Researcher: The target is a transglycosylase SLT domain-containing protein from Gammaproteobacteria: MKKLLLTIALISTNASAFCFEEAGRVFDVNPKLLKAIAFTESSMNPSAFNDKNRNGTADYGLMQINSTWFERLEAKGISRDVVINDPCTNVFVGAWILAQNFETSGETWLSVGAYNAGYSNRTEKARQKYIGIVQTNLARLNE

The starting binder is a nanobody, numbered sequentially along its chain: DVQLQASGGGSVQAGGSLRLSCVASQNVESLIAVGWYRQVPGSQRERVALIVHDFPFYAGSVEGRFTISRDNAKNSIYLQMNNLKPEDSAVYYCRAVRSKPYWGQGTQVTVSS

Co-folded model of the target and the binder:
Amino acid sequence: MKKLLLTIALISTNASAFCFEEAGRVFDVNPKLLKAIAFTESSMNPSAFNDKNRNGTADYGLMQINSTWFERLEAKGISRDVVINDPCTNVFVGAWILAQNFETSGETWLSVGAYNAGYSNRTEKARQKYIGIVQTNLARLNE
Amino acid sequence: DVQLQASGGGSVQAGGSLRLSCVASQNVESLIAVGWYRQVPGSQRERVALIVHDFPFYAGSVEGRFTISRDNAKNSIYLQMNNLKPEDSAVYYCRAVRSKPYWGQGTQVTVSS
């Protein structure tokens, strides 16, 4: 008689694996909002990659960090390889970008929408769609 | 608990420089983040510069003018502030993050026109 062995995937209790709580503390951003953005951007996939942007840029990781950030980040000692391959660093960079938006336009849904679509009037429809998806994901996390 | 002692504030004319220092009661390299905030009376504290792990992050208003650094041997963090402007006038606080944020006492920076 063969016993069925259930492989129980160990759920890591180490929230620092992706660092949402830590990044939220450091940059004064709600960690549930960071998680909602990661769900919206990458479906929480740390290896997510998008090379289909019209301007020839690419987006990387949990927070879909755009490749236009890499020169500025490298000038400050943050290598592109770390942003691409370390989920924790990816989340910290995303949290920093969002915190800059909050400094620019307040803790508002405009600032959240600007994470994806910027502030241009030409992107307002895309920005509003993005805001709606983030709000839906955030509501699920609050349940 | 992390105790923080900030110093180095003072008065300077616009275009001048100051260096702030903060001594931590714990090994600064073991902290998730260390950095500087500032506050003008009647406003919320605003982030100025942080070191997160080994990486510096700056507010847009100070980038290129301010440099944050860390000296692990002295358990200290520094803020070099160059090309100071009147809008940089504030009380500056050092901050460290471990399990939660810890704050130092403020040091006044005053930049006159």

Modeller: All structures and binding outcomes here are computed predictions, and none has been measured.

Researcher: The first variant combines Y58P in the binder's CDR2 with R98I in CDR3. Y58 has no consistent target contact, and R98 only grazes the target's R25. Any binding penalty from the pair?

Modeller: Yes, a predicted penalty, so the starting design remains the baseline. The variant cannot be placed reliably on the target. Proline restricts the backbone and might distort CDR2, but the effects of the two changes can't be separated.

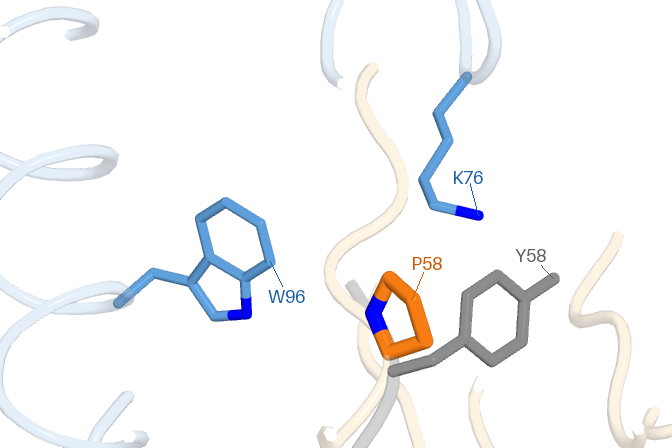
Y58P near the target's K76 and W96, with the old side chain gray, the new one orange and target residues blue. Here and below, any dashes link polar atoms that lie close in one sampled model; only those that persist from model to model count as bonds in the text.

Researcher: S99D and K100R change CDR3 residues that both brush the target's R25. Would swapping the baseline for this variant improve binding?

Modeller: Yes, an improvement is predicted, and both changes carry forward. The new residues still only brush R25, so the contacts don't explain the gain, and neither change can take the credit alone.

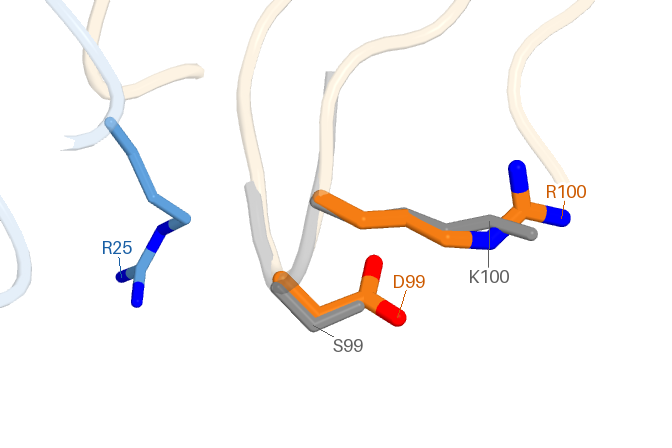
S99D and K100R with the target's R25.

Researcher: In CDR2, F55 rests against G77 and I78 in a target loop. What does F55W do to binding?

Modeller: It greatly strengthens predicted binding and joins the baseline. W55 keeps those contacts and reaches the target's T89, while the binder's I32 regains the contact with the target's F92 that it had at the start. The broader indole ring probably covers more of this largely nonpolar surface.

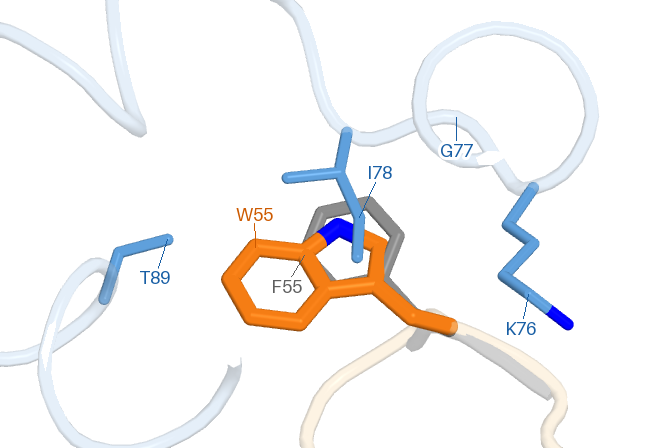
F55W with the target's K76, G77, I78 and T89.

Researcher: A33 in CDR1 sits against the target's V26, and F57 in CDR2 against its F27, K76 and W96. Does combining A33I with F57W reduce binding?

Modeller: Yes, predicted binding falls sharply, and the baseline stays. No dependable bound arrangement emerges. Both changes add bulk where the surfaces already meet, so crowding is plausible at either position.

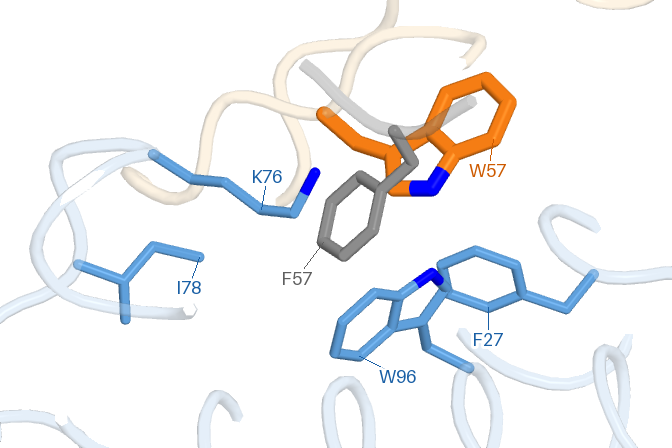
F57W with the target's F27, K76, I78 and W96.

Researcher: D54, in CDR2, makes only glancing contact with the target's K76. Is the interaction likely to be reinforced by D54Y?

Modeller: No, it is predicted to be undermined, so D54 stays. The tyrosine finds no lasting partner on the target. Aspartate may offer a loose attraction to the positive lysine or help shape the loop, though the contacts settle neither idea.

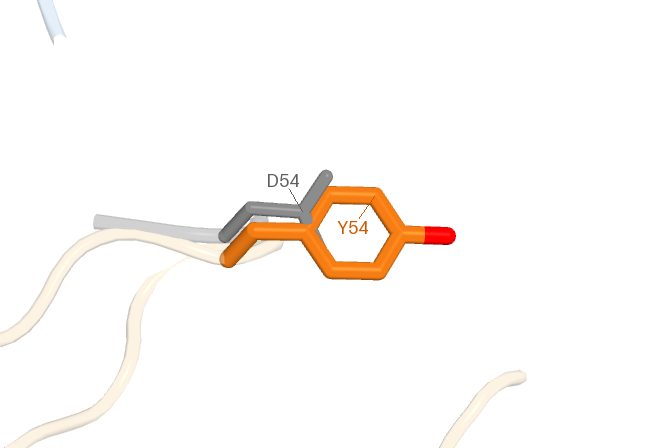
D54Y, with no target residue close enough to be drawn.

Researcher: In CDR3, V97 leans on the target's V26, and the backbone of D99 now hydrogen-bonds to its R25. Any penalty from V97W with D99Y?

Modeller: Yes, a large predicted penalty, and neither is kept. W97 spreads across the target's E22, R25 and V26, but Y99 loses the hydrogen bond. The binder's I32 and V52 also come off V26, and its Y37 stops packing against the target's D28. The larger rings may together shift the binder, gaining local contact at the expense of the overall fit.

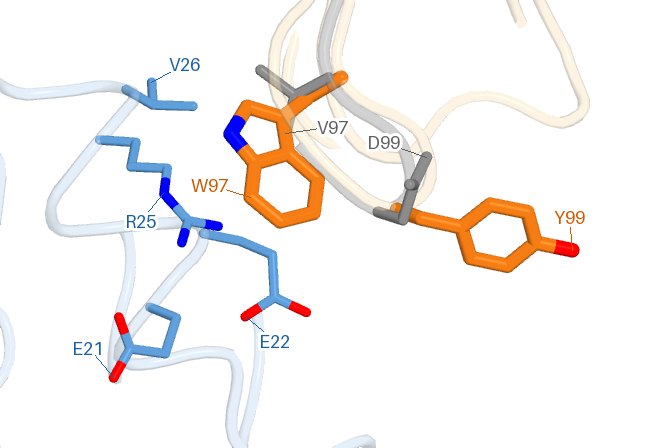
V97W and D99Y with the target's E21, E22, R25 and V26, the old binder laid onto the new pose.

Researcher: V52 in CDR2 nestles against the target's V26, F27 and F92. Would a V52L variant be an improvement on the baseline?

Modeller: No, it is a major predicted setback, with no trustworthy placement on the target, so V52 stays. Leucine is also hydrophobic, but it branches farther from the backbone. That shape may suit the patch poorly, although there are no new contacts to confirm it.

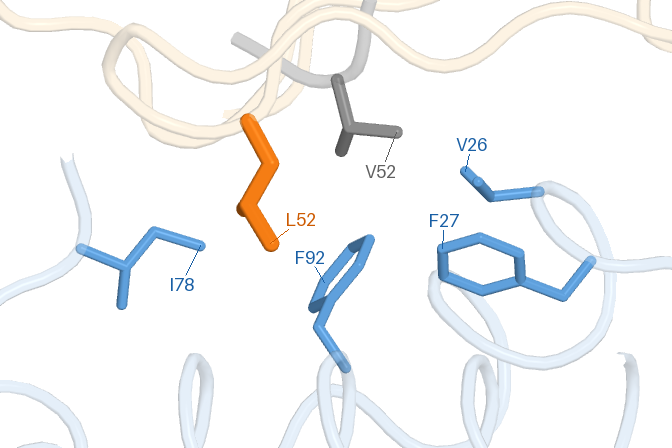
V52L with the target's V26, F27, I78 and F92.

Researcher: Back to the binder's A33, which lies against the target's V26. What does A33K do to binding?

Modeller: It weakens predicted binding severely and is dropped. The binder's position on the target becomes uncertain. A long, charged side chain probably has trouble fitting where a methyl group meets a hydrophobic valine, even with the target's acidic D28 nearby.

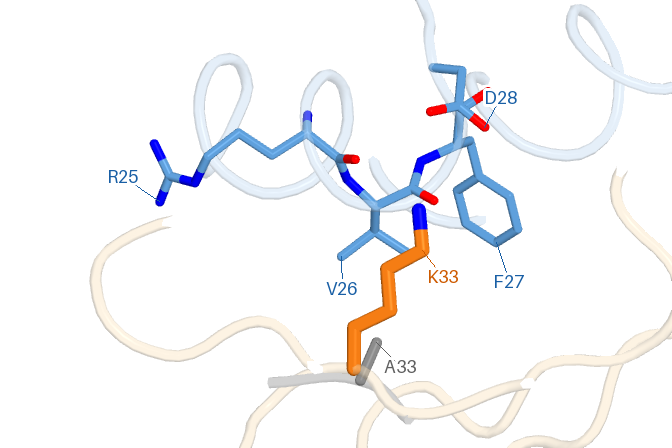
A33K with the target's R25, V26, F27 and D28, the variant laid onto the earlier design's pose.

Researcher: P56 in CDR2 lies against the target's K76 and hydrogen-bonds to it through its backbone. Does P56E reduce binding?

Modeller: Yes, a reduction is predicted, so proline remains. E56 hardly meets K76, which forms a salt bridge with the binder's E63 instead. The binder also loses packing from W55 to G77, V52 to F27 and Y37 to D28. Proline's rigidity probably positions CDR2, and a charge complementary to lysine doesn't make up for it.

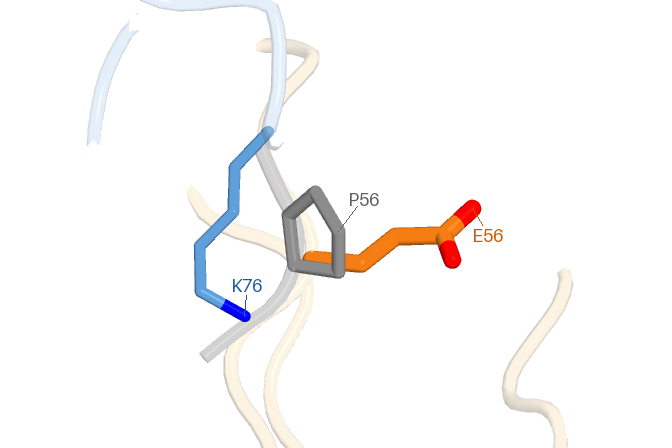
P56E with the target's K76.

Researcher: The next variant pairs F57W with R95P. F57 contacts the target's F27, K76 and W96. R95, in CDR3, hydrogen-bonds to the backbone of the target's R25 and V26 and forms a salt bridge with its D28. Is the interaction likely to be reinforced?

Modeller: No, it is predicted to be badly undermined, and the baseline stands. No convincing complex emerges. Proline can supply neither arginine's charge nor its hydrogen-bond donors, which is a plausible cause. F57W appears in an earlier unfavorable pair too, however, so it may share the blame.

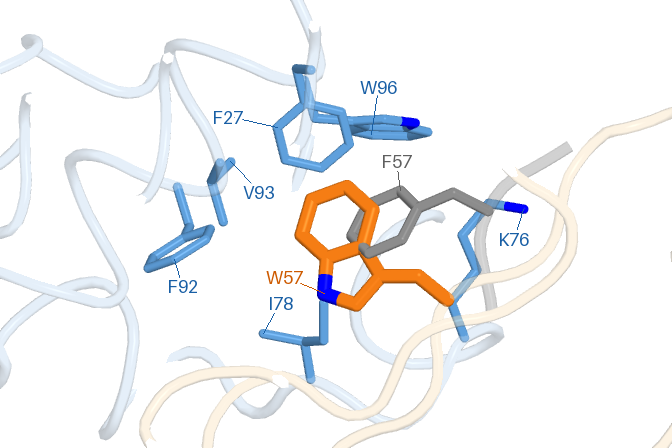
F57W with the target's F27, K76, I78, F92, V93 and W96.

Researcher: Consider A33L with F57Y, again replacing the alanine on the target's V26 and the phenylalanine on its F27, K76 and W96. Any binding penalty?

Modeller: Yes, a heavy one is predicted, and both are discarded. Again the binding geometry is unresolved. Every larger residue tried at position 33 comes with a steep drop, suggesting limited room, but only lysine appears alone. Tyrosine's added hydroxyl at 57 could also contribute.

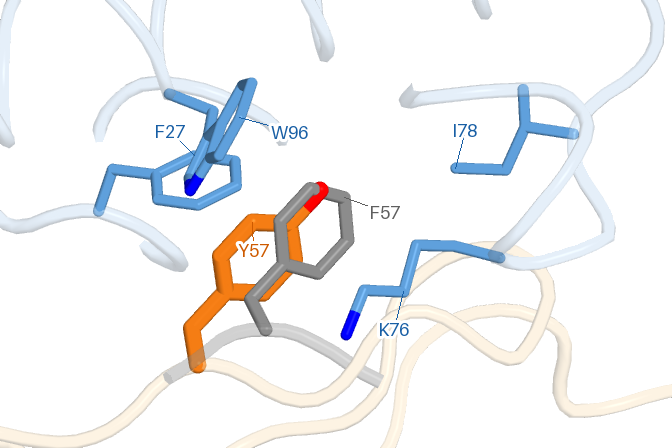
F57Y with the target's F27, K76, I78 and W96.

Researcher: The binder's D99 hydrogen-bonds to the target's R25 through its backbone. Would swapping in D99Q improve on the baseline?

Modeller: No, it is predicted to be a lateral move, so D99 stays. Glutamine preserves the same bond, which needs no particular side-chain group. The negative charge seems dispensable here, despite the neighboring arginine.

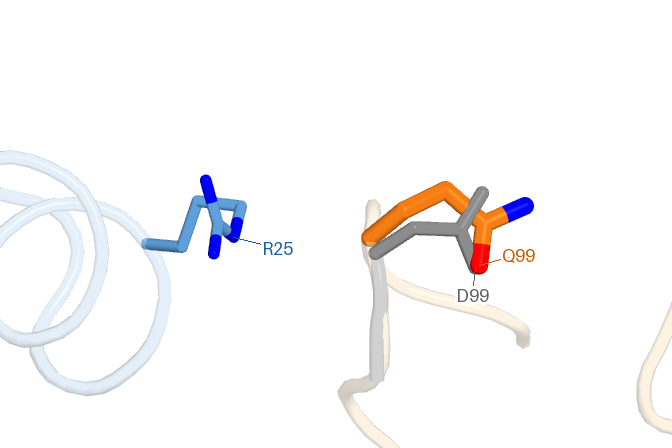
D99Q with the target's R25.

Researcher: I32 in CDR1 touches the target's E22, V26 and F92. What does I32L do to binding?

Modeller: Nothing notable; predicted binding holds steady, and I32 is retained. Leucine keeps E22 and V26 but loses F92. Elsewhere, the binder's V52 leaves V26 and its E63 gains a salt bridge to the target's K76. These shifts may offset one another, leaving either hydrophobic isomer adequate.

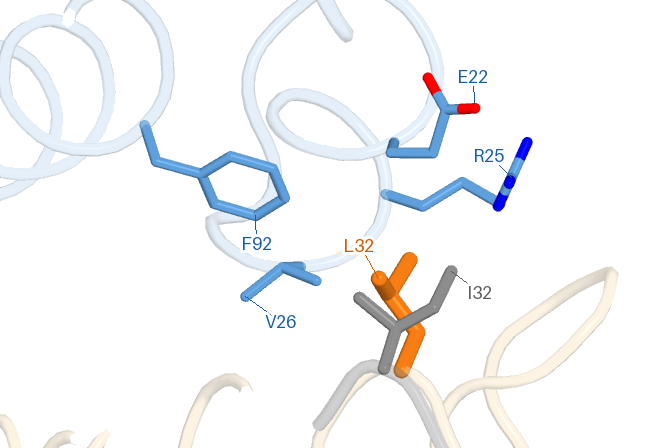
I32L with the target's E22, R25, V26 and F92.

Researcher: Now F57L alone, at the binder position that meets the target's F27, K76 and W96. Does it reduce binding?

Modeller: Yes, it reduces predicted binding, so F57 stays. Leucine reaches the same residues, but the binder loses P56's hydrogen bond to K76 and the packing of W55 on G77 and Y37 on D28. New contacts from its W55 to F92 and E63 to K76 don't compensate. A flat phenyl ring probably fits this aromatic patch better and helps seat the loop.

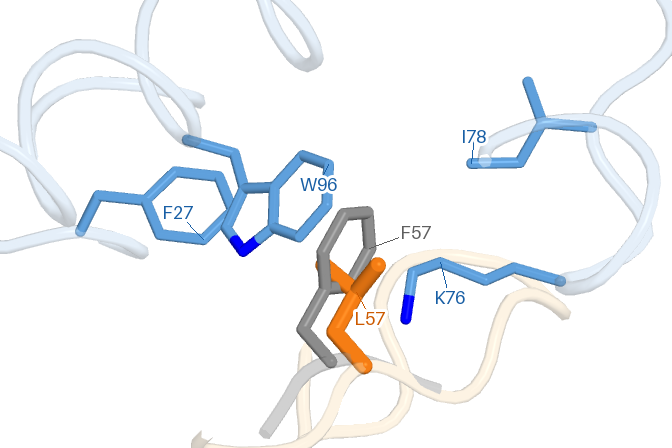
F57L with the target's F27, K76, I78 and W96.

Researcher: P101 in CDR3 has no persistent contact with the target. Is the interaction likely to be reinforced by P101K?

Modeller: Yes, it is predicted to be reinforced, and K101 enters the baseline. The lysine lies along the target's R25 and forms a salt bridge with its D28. The binder's V97 now also packs against R25, and R98 gains a backbone hydrogen bond to it. The added charge pair probably helps, and removing proline may let CDR3 settle closer.

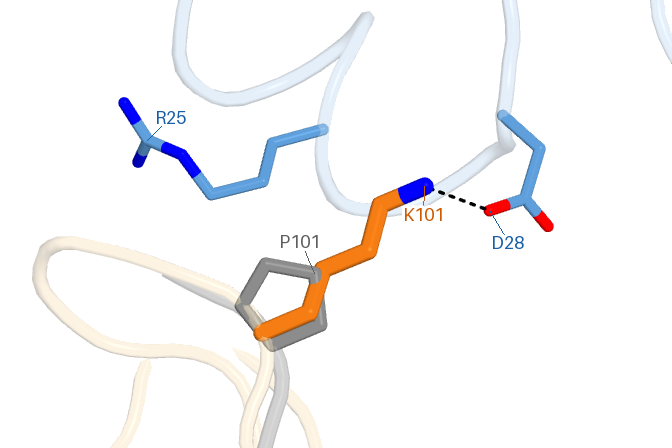
P101K with the target's R25 and D28.

Researcher: The binder's R98 now has that backbone hydrogen bond to the target's R25. Any binding penalty from R98L?

Modeller: None is predicted, and no bonus either, so R98 stays. Leucine keeps the bond, although the binder's I32 slips off the target's V26. The backbone seems to do the work at 98. That casts some suspicion on Y58P in the first variant, though both the substitution and the baseline differ here.

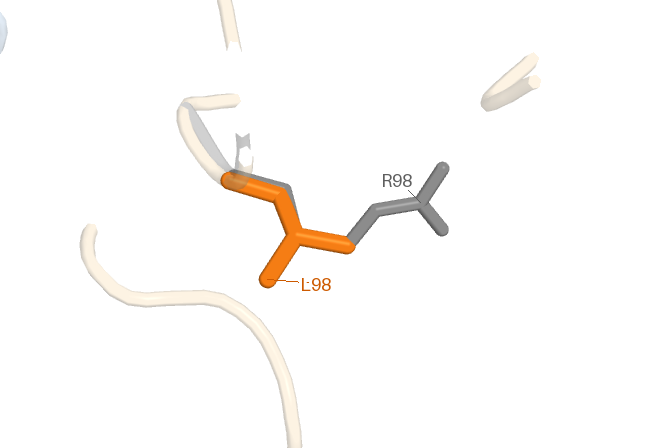
R98L, with no target residue close enough to be drawn.

Researcher: Returning to the binder's V52, against the target's V26, F27 and F92, would V52W improve on the baseline?

Modeller: No, the prediction is about level, and valine stays. W52 gives up V26 and F27, keeps F92 and reaches the target's T89. The binder's W55 gains a hydrogen bond to the backbone of G77, while its I32 loses V26 and F92 and its P56 stops packing against K76. Tryptophan seems to find an alternative fit, so size alone can't explain the leucine result.

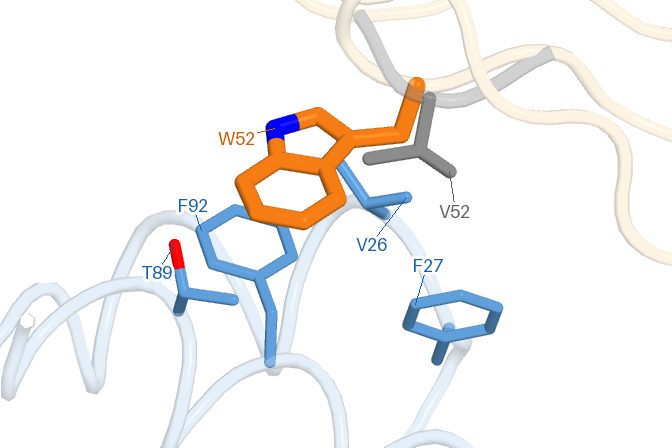
V52W with the target's V26, F27, T89 and F92.

Researcher: Which design comes out best overall?

Modeller: The one carrying F55W, S99D, K100R and P101K, which is predicted to bind far better than the start, with a confidently modelled interface: DVQLQASGGGSVQAGGSLRLSCVASQNVESLIAVGWYRQVPGSQRERVALIVHDWPFYAGSVEGRFTISRDNAKNSIYLQMNNLKPEDSAVYYCRAVRDRKYWGQGTQVTVSS

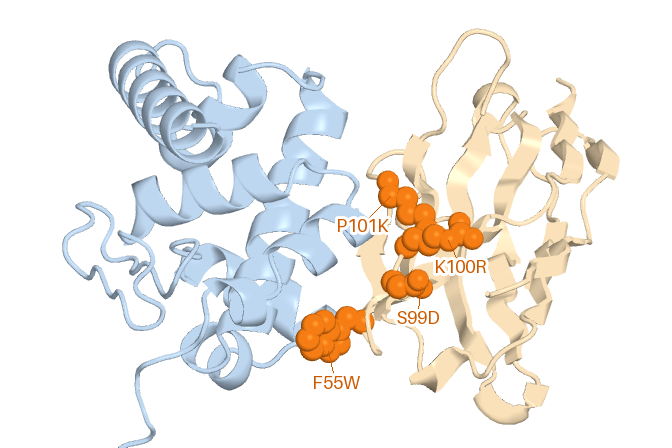
The whole final complex, with the target pale blue, the binder pale orange and side chains that differ from the start as orange spheres.

Researcher: So what does this target want from a binder?

Modeller: The predictions favor a close hydrophobic fit over the target's helical V26, F27, F92 and W96, supplied by the binder's I32, A33, L50, V52, F57 and V97. They favor alanine at 33 and phenylalanine at 57, while tolerating leucine at 32 and tryptophan at 52. Against the target's K76 to I78 loop and T89, they favor a broad tryptophan at binder position 55, alongside D54 and a rigid P56.

Around the target's D28, they favor positive side chains: the binder's R47, R95 and K101 all form salt bridges there, and Y37 adds a hydrogen bond. Binder positions 98 and 99 meet the target's R25 through the backbone and allow some side-chain variety.

They argue against lysine at binder position 33, leucine at 52 or 57, tyrosine at 54 and glutamate at 56. Other bulky residues at 33, 57, 97 or 99, and proline at 58 or 95, also look risky, though that evidence comes only from paired changes.